Designing a minibinder for methyltransferase like 23

The target is methyltransferase like 23 from Gnathostomata.

Target sequence: MSKSVNPCFVRKPFTFKNHDGTQTLIVSIPEVLDPQYGMYVWPCAVVLAQYVWTTRENLQKKTVLELGAGVSLPGIVAAKCGSQVILSDSAELPLCLRNCKRSCEVNNLPSVPVVGLTWGEVSPELISLPALDVILGSDVFYEPQDFEDVLVTVSFLLKRNPNGQFWTTYQERSTDWSIEALLHKWDLQCTNIPLDTFHANKSHLAGSTLPGNHTIQMMIVTRG

Starting binder: GKMTKAQIRETRIEFKRMLFDMIDAFIDRQERLGSNSQEALNAFMAIIEELKREFEAFVKRKQ

Predicted structure:
């Protein structure tokens, strides 16, 4: 392929199987050795991707946006399972956007759009999005100062489709904040999805070892 | 009295909420008047550019 000044990356396989092993999906993700958050597959992304895989029949032909996609594992699983996917990350992080495109290319998804969307900011790209059935967000509740920027963006997008849902996985890292309290402030409600109901309560998932002490939670957020 | 950094941050997010609500209402109104979503987006962006130029001119006149 072309020679360029690109970071070194390693392709990591993620394997998803149904309960009786008759259906298998393998996704290959190029991970970059740069410490930026969008260059690695984080445990929250693996958990969310497992949920997307488990519910894949309900996602056929649905319109799906991934916020803060990074290396884009959940969105790529959705696209491989028949969703019409749009990937997004900060418009101010071109390396992350390039990595979204690279992940798509590696998985033979060259037509999946990748859009710059900075949380909490109005842009032509945000306003021109189609009505969304599902919004995916893994680990978007990481820095507390960003929480309400995520929520204002999600609230806007969910208002445009009353049946839309926001699927998010997060790891609680501080006792000084409550996502549930913030959701109420934004007229949003949530349902907690226990990880065991989609077999994600394991230290090893999709061929990847998750940290042994993670406290990952999943919820589905809707308008109240 | 002076606002704290926390009060300034909260005011910013409340303004963002109102701005997003205004934009949603504008798009919905344009669509009810027969504009499609692209026409509504184009009208919104044109109005924003006009307001930006008017605000810049206002600021220059006050100097």
């Amino acid at each position: 392929m072309s020679k360029s000044v690109n970071p070194c990356f390693v392709r990591k396989p993620f394997t998803f199987k149904n309960h009786d092993g008759t259906q298998t999906l393998i996704v290959s993700i190029p991970e970059v050795l740069d410490p930026q958050y969008g260059m690695y597959v984080w445990p929250c992304a693996v958990v969310l991707a497992q949920y997307v895989w488990t519910t894949r029949e309900n996602l056929q032909k649905k319109t799906v946006l991934e916020l803060g996609a990074g290396v884009s594992l959940p969105g790529i699983v959705a696209a491989k399972c028949g969703s019409q996917v749009i990937l997004s990350d900060s418009a101010e992080l071109p390396l992350c956007l390039r990595n979204c495109k690279r992940s798509c290319e590696v998985n033979n998804l060259p037509s999946v759009p990748v859009v710059g969307l900075t949380w909490g900011e109005v842009s032509p790209e945000l306003i021109s999005l189609p009505a969304l059935d599902v919004i995916l967000g893994s680990d978007v509740f990481y820095e507390p100062q960003d929480f309400e920027d995520v929520l204002v963006t999600v609230s806007f997008l969910l208002k445009r489709n009353p049946n839309g849902q926001f699927w998010t996985t997060y790891q609680e890292r501080s006792t000084d904040w409550s996502i549930e309290a913030l959701l109420h402030k934004w007229d949003l409600q949530c349902t907690n999805i226990p990880l065991d109901t989609f077999h994600a309560n394991k230290s090893h998932l999709a061929g990847s070892t998750l940290p042994g002490n993670h406290t990952i939670q999943m919820m589905i957020v809707t308008r109240g | 009295g002076k606002m704290t950094k926390a009060q300034i941050r909260e005011t910013r997010i409340e303004f963002k909420r109102m701005l997003f609500d205004m934009i949603d209402a504008f798009i919905d109104r344009q669509e009810r008047l027969g504009s499609n979503s692209q026409e509504a987006l184009n009208a919104f962006m044109a109005i924003i550019e006009e307001l930006k130029r008017e605000f810049e001119a206002f600021v220059k006149r006050k100097q």

Every structure here, and every gain, loss or tie, is a computational estimate rather than a measurement.

1. Problem: In the starting binder, the first incumbent, Glu31 on helix 1 grazes target Arg160, and Leu41 on helix 2 rests against target Ile127. What do E31D and L41F do together? Solution: The mutant ranks about level, and the incumbent stays. Asp31 makes no lasting contact, while Phe41 spreads over target Val122, Ser123, Pro124 and Ile127. Binder Ser37 and Gln38 also reach the target, yet the added contacts bring no net benefit.

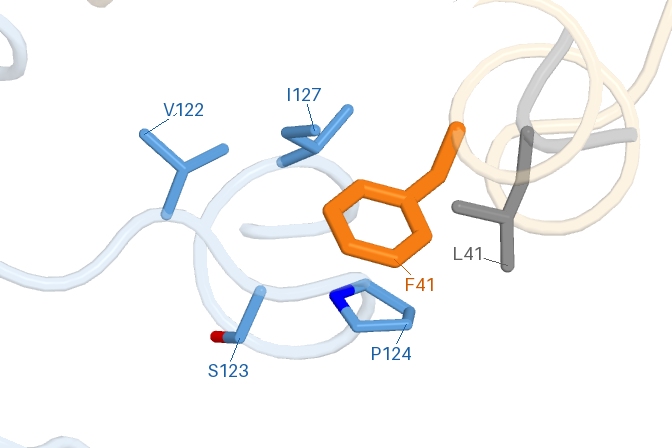
L41F, with the old binder laid onto the new pose, showing the old side chain in gray, the new in orange, and target Val122, Ser123, Pro124 and Ile127 in blue. These views use one predicted model apiece and draw its polar contacts as dashes; the text counts only contacts that most of the models share.

2. Problem: Binder Ile13, on helix 1, lies against target Glu148, Asp149 and Trp186. How does I13A fare? Solution: It ranks lower than the incumbent. The mutant cannot be placed reliably on the target, so its contacts are unknown. A methyl group is probably too short to cover the tryptophan ring.

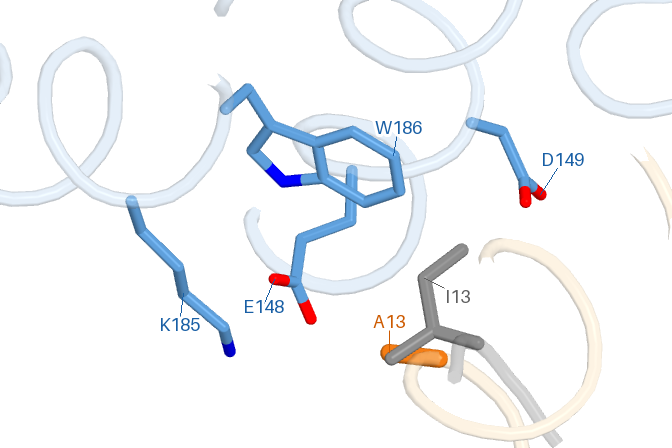
I13A beside target Glu148, Asp149, Lys185 and Trp186.

3. Problem: On helix 1, binder Arg17 hydrogen-bonds to the target's Lys185 backbone, leans on its Trp186 and pairs with its Asp187. Binder Phe20 nestles among target Gly120, Glu121, Val122, Leu126, Val152 and Phe156. What follows from R17K with F20W? Solution: Computed binding goes down, with no dependable bound structure. Lysine may not reproduce arginine's hydrogen bonds, and tryptophan may crowd the pocket, but their effects cannot be separated.

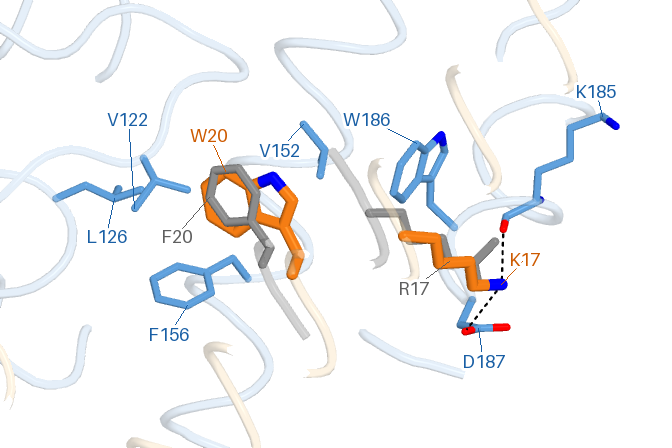
F20W and R17K with target Val122, Leu126, Val152, Phe156, Lys185, Trp186 and Asp187.

4. Problem: Further along helix 1, binder Ile23 touches target Val122, and binder Ile27 touches target Ile127. How do I23M and I27M compare with the incumbent? Solution: The pair underperforms in silico, and its placement is uncertain. Flexible methionine may fit this hydrophobic patch less snugly than branched isoleucine, at either position or both.

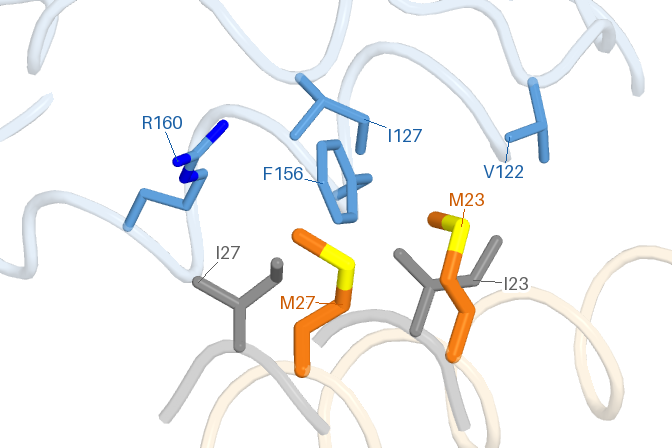
I23M and I27M near target Val122, Ile127, Phe156 and Arg160.

5. Problem: Binder Phe20 occupies the pocket lined by target Val122, Leu126, Val152 and Phe156. What is the effect of F20H? Solution: The swap is predicted to be damaging, and no trustworthy pose emerges. Histidine keeps a ring, but a smaller, more polar one that likely suits these oily walls poorly.

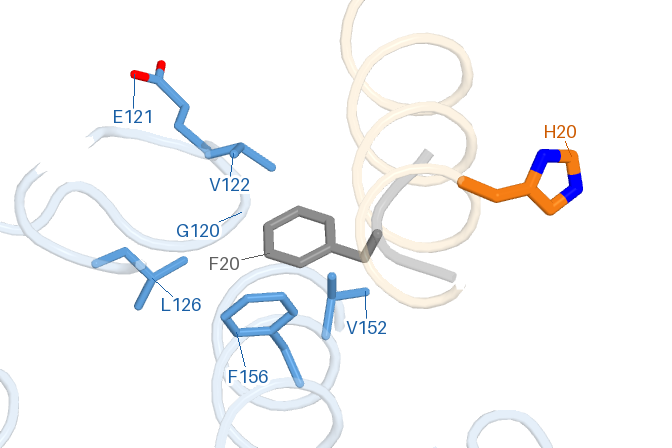
F20H among target Gly120, Glu121, Val122, Leu126, Val152 and Phe156.

6. Problem: I13L moves a branch of the binder side chain that meets target Glu148, Asp149 and Trp186. Where does it rank? Solution: It scores below the incumbent, with its contacts unresolved. Since leucine matches isoleucine in size and greasiness, shape appears to matter here.

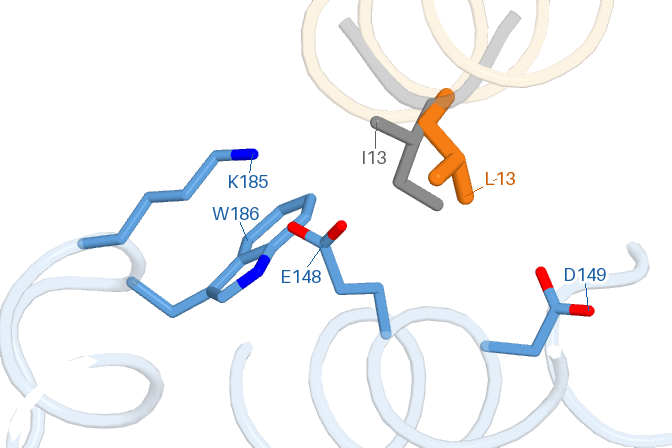
I13L next to target Glu148, Asp149, Lys185 and Trp186.

7. Problem: What if I13W replaces that same binder isoleucine, against target Glu148, Asp149 and Trp186, with a large aromatic group? Solution: This mutant ranks lower and yields no reliable complex. With alanine, leucine and tryptophan all falling short, the site seems to prefer isoleucine's particular size and branching.

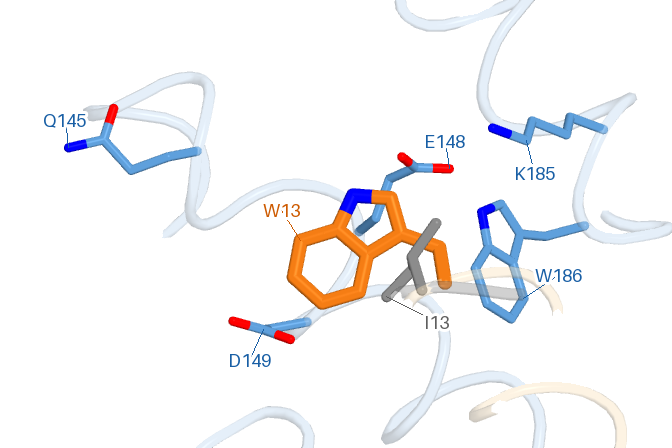
I13W with target Gln145, Glu148, Asp149, Lys185 and Trp186.

8. Problem: Binder Leu41 contacts target Ile127. How does the smaller, more polar side chain of L41T fare? Solution: The swap is predicted to be tolerated, though it is not kept. Thr41 still reaches target Ile127, which suggests that this contact makes few demands on size.

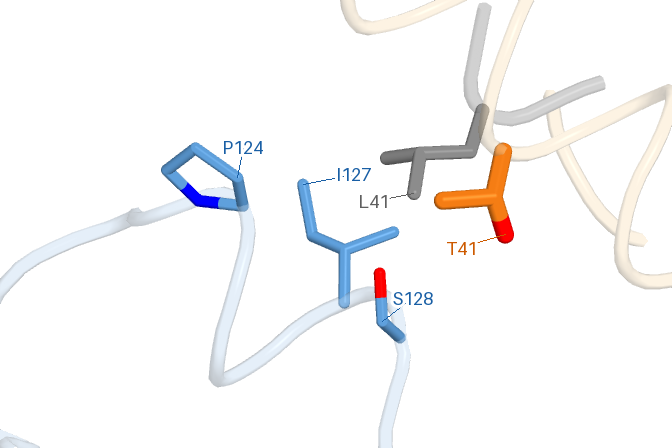
L41T near target Pro124, Ile127 and Ser128.

9. Problem: F20K puts a charged chain in place of the binder ring held by target Val122, Leu126, Val152 and Phe156. What happens? Solution: Computed binding drops, and the mutant's position on the target is unsettled. Burying a charge is probably costly. Together with the histidine result, this points to a need for a nonpolar group that fills the pocket.

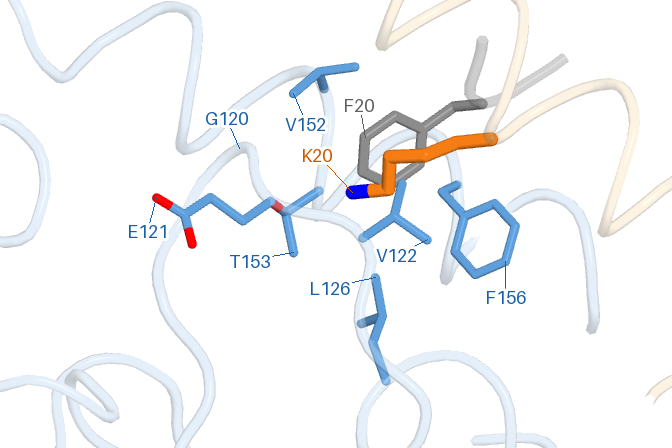
F20K, laid onto the earlier design's pose, with target Gly120, Glu121, Val122, Leu126, Val152, Thr153 and Phe156.

10. Problem: Binder Asp24, on helix 1, sits against target Phe156, while binder Met45, on helix 2, has no persistent partner. What do D24V and M45I do? Solution: The ranking is essentially unchanged, so the incumbent stays. Val24 touches target Phe156 and Lys159, Ile45 meets target Pro124, and binder Phe20 loses target Gly120. These shifts may offset one another or simply matter little.

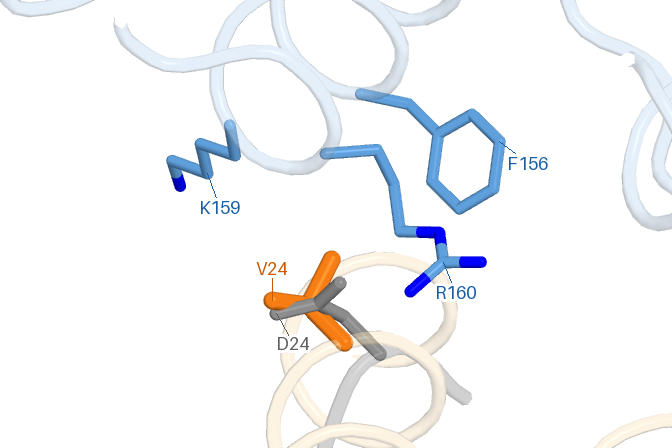
D24V beside target Phe156, Lys159 and Arg160.

11. Problem: Binder Ile23 leans on target Val122, and binder Asn42, on helix 2, makes no regular contact. How does I23A with N42D perform? Solution: It scores below the incumbent and gives no credible pose. Lost hydrophobic contact or the added negative charge could be responsible, and this mutant cannot distinguish them.

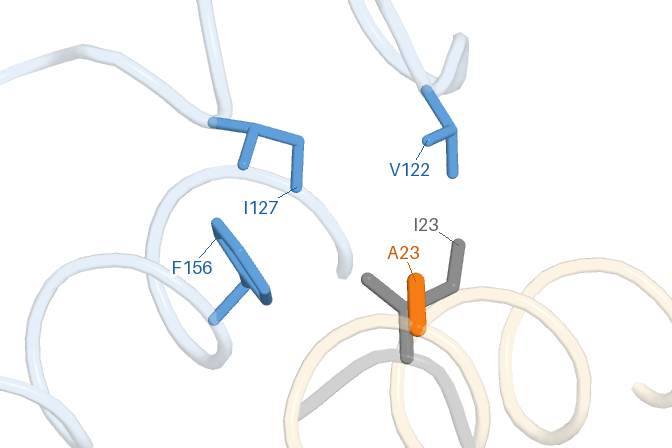
I23A with target Val122, Ile127 and Phe156.

12. Problem: Binder Glu39, on helix 2, has no sustained contact with the target. What does the charge reversal E39K do? Solution: The mutant ranks far higher and becomes the incumbent. Lys39 also lacks a target partner, but binder Phe20 gains target Thr153, and binder Ile27 gains target Phe156 and Arg160. Binder Lys16 loses its hydrogen bond to the target's Gly120 backbone, and binder Arg17 and Asp21 lose salt bridges to target Asp187 and Lys159, respectively. No direct contact explains the gain. Altered overall charge or a shift in how the helices settle may contribute.

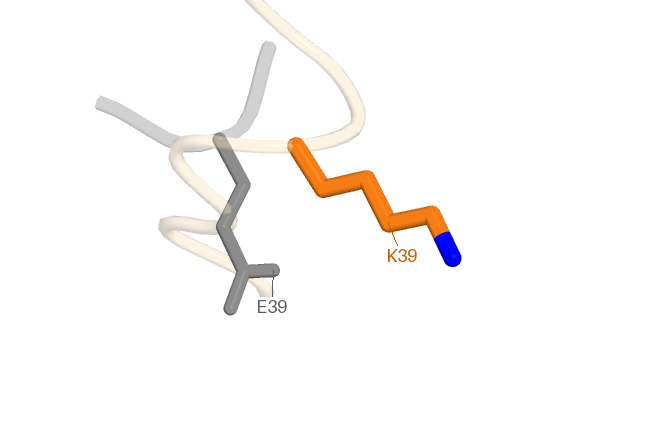
E39K, with the old binder laid onto the new pose and no target residue near enough to draw.

13. Problem: In the incumbent carrying Lys39, binder Ile23 touches target Val122, Ile127 and Phe156, while binder Arg29, on helix 1, has no stable target partner. What comes of I23A with R29E? Solution: The pair outperforms the incumbent in silico, and both swaps are carried forward. Ala23 keeps the same neighbors, Glu29 stays off the interface, and binder Leu41 gains target Pro124. Alanine may let the helix sit closer, but neither swap can be credited alone. Because I23A ranked lower alongside N42D, the partner swap or the Lys39 background probably matters.

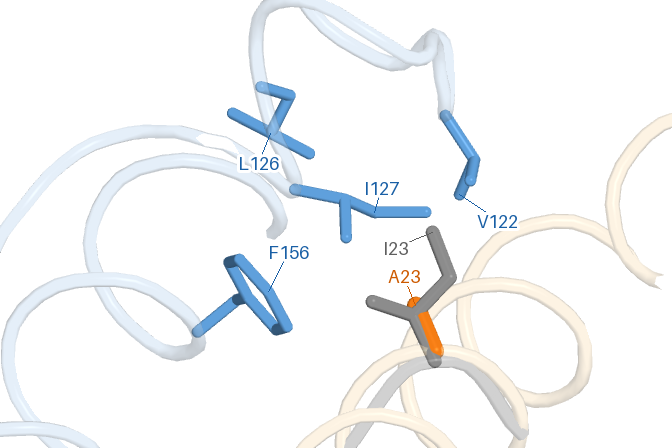
I23A among target Val122, Leu126, Ile127 and Phe156.

14. Problem: Binder Asp24 now touches target Phe156 and forms salt bridges with target Lys159 and Arg160. Binder Met45 lies across target Val122, Ser123 and Pro124. How do D24Y and M45T fare? Solution: Computed binding goes down sharply, and the incumbent stays. Tyr24 keeps its neighbors without the salt bridges, and Thr45 loses target Val122. Binder Phe26 leaves target Ile127 and binder Asp28 loses its bridge to target Arg160, although binder Asp21 regains target Lys159. Lost charge pairing, reduced hydrophobic cover or both are plausible causes.

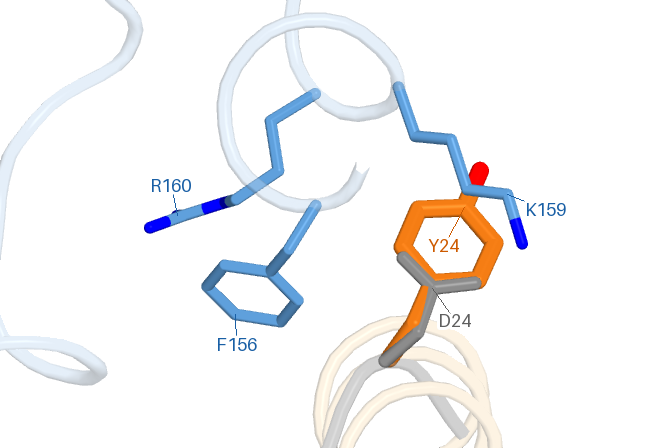
D24Y next to target Phe156, Lys159 and Arg160.

15. Problem: Binder Leu41 rests on target Pro124 and Ile127. What does L41M change? Solution: The mutant scores about even with the incumbent and is not adopted. Met41 touches the same residues, consistent with a position that accepts varied side chains.

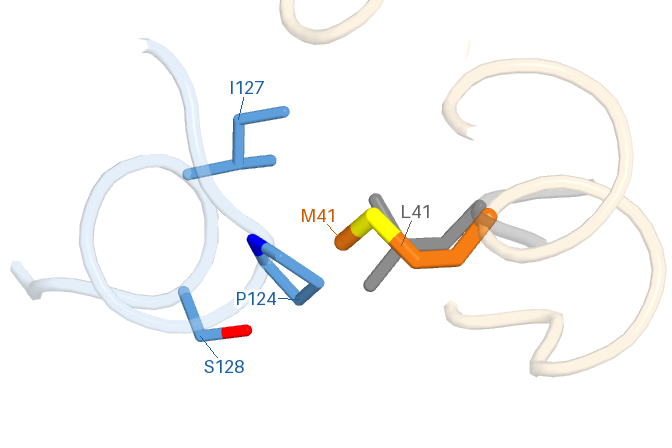
L41M near target Pro124, Ile127 and Ser128.

The best design overall carries E39K, I23A and R29E, ranks far higher than the start, and has a confidently predicted interface: GKMTKAQIRETRIEFKRMLFDMADAFIDEQERLGSNSQKALNAFMAIIEELKREFEAFVKRKQ

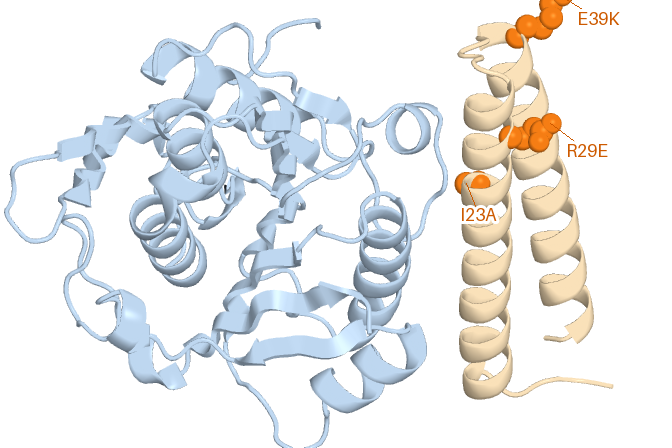
The final complex, with the target pale blue, the binder pale orange and the side chains that differ from the start as orange spheres.

The predictions favor an interface carried mainly by binder helix 1. At its center, Phe20 fills the target pocket of Val122, Leu126, Val152 and Phe156, while binder Ile13 and Arg17 meet target Trp186. Acidic binder residues Asp24, Asp28 and Glu31 pair with target Arg160, and Asp24 also with target Lys159. Binder Ala23, Phe26, Ile27, Leu41, Phe44 and Met45 supply nonpolar cover for the target stretch from Val122 to Ile127, with position 41 appearing permissive. Away from the interface, lysine is strongly preferred to glutamate at binder position 39, and Ala23 is supported only together with Glu29 and Lys39.

In the binder, the predictions argue against histidine or lysine at position 20 and against alanine, leucine or tryptophan at position 13. They also disfavor, as pairs, R17K with F20W, I23M with I27M, I23A with N42D, and especially D24Y with M45T.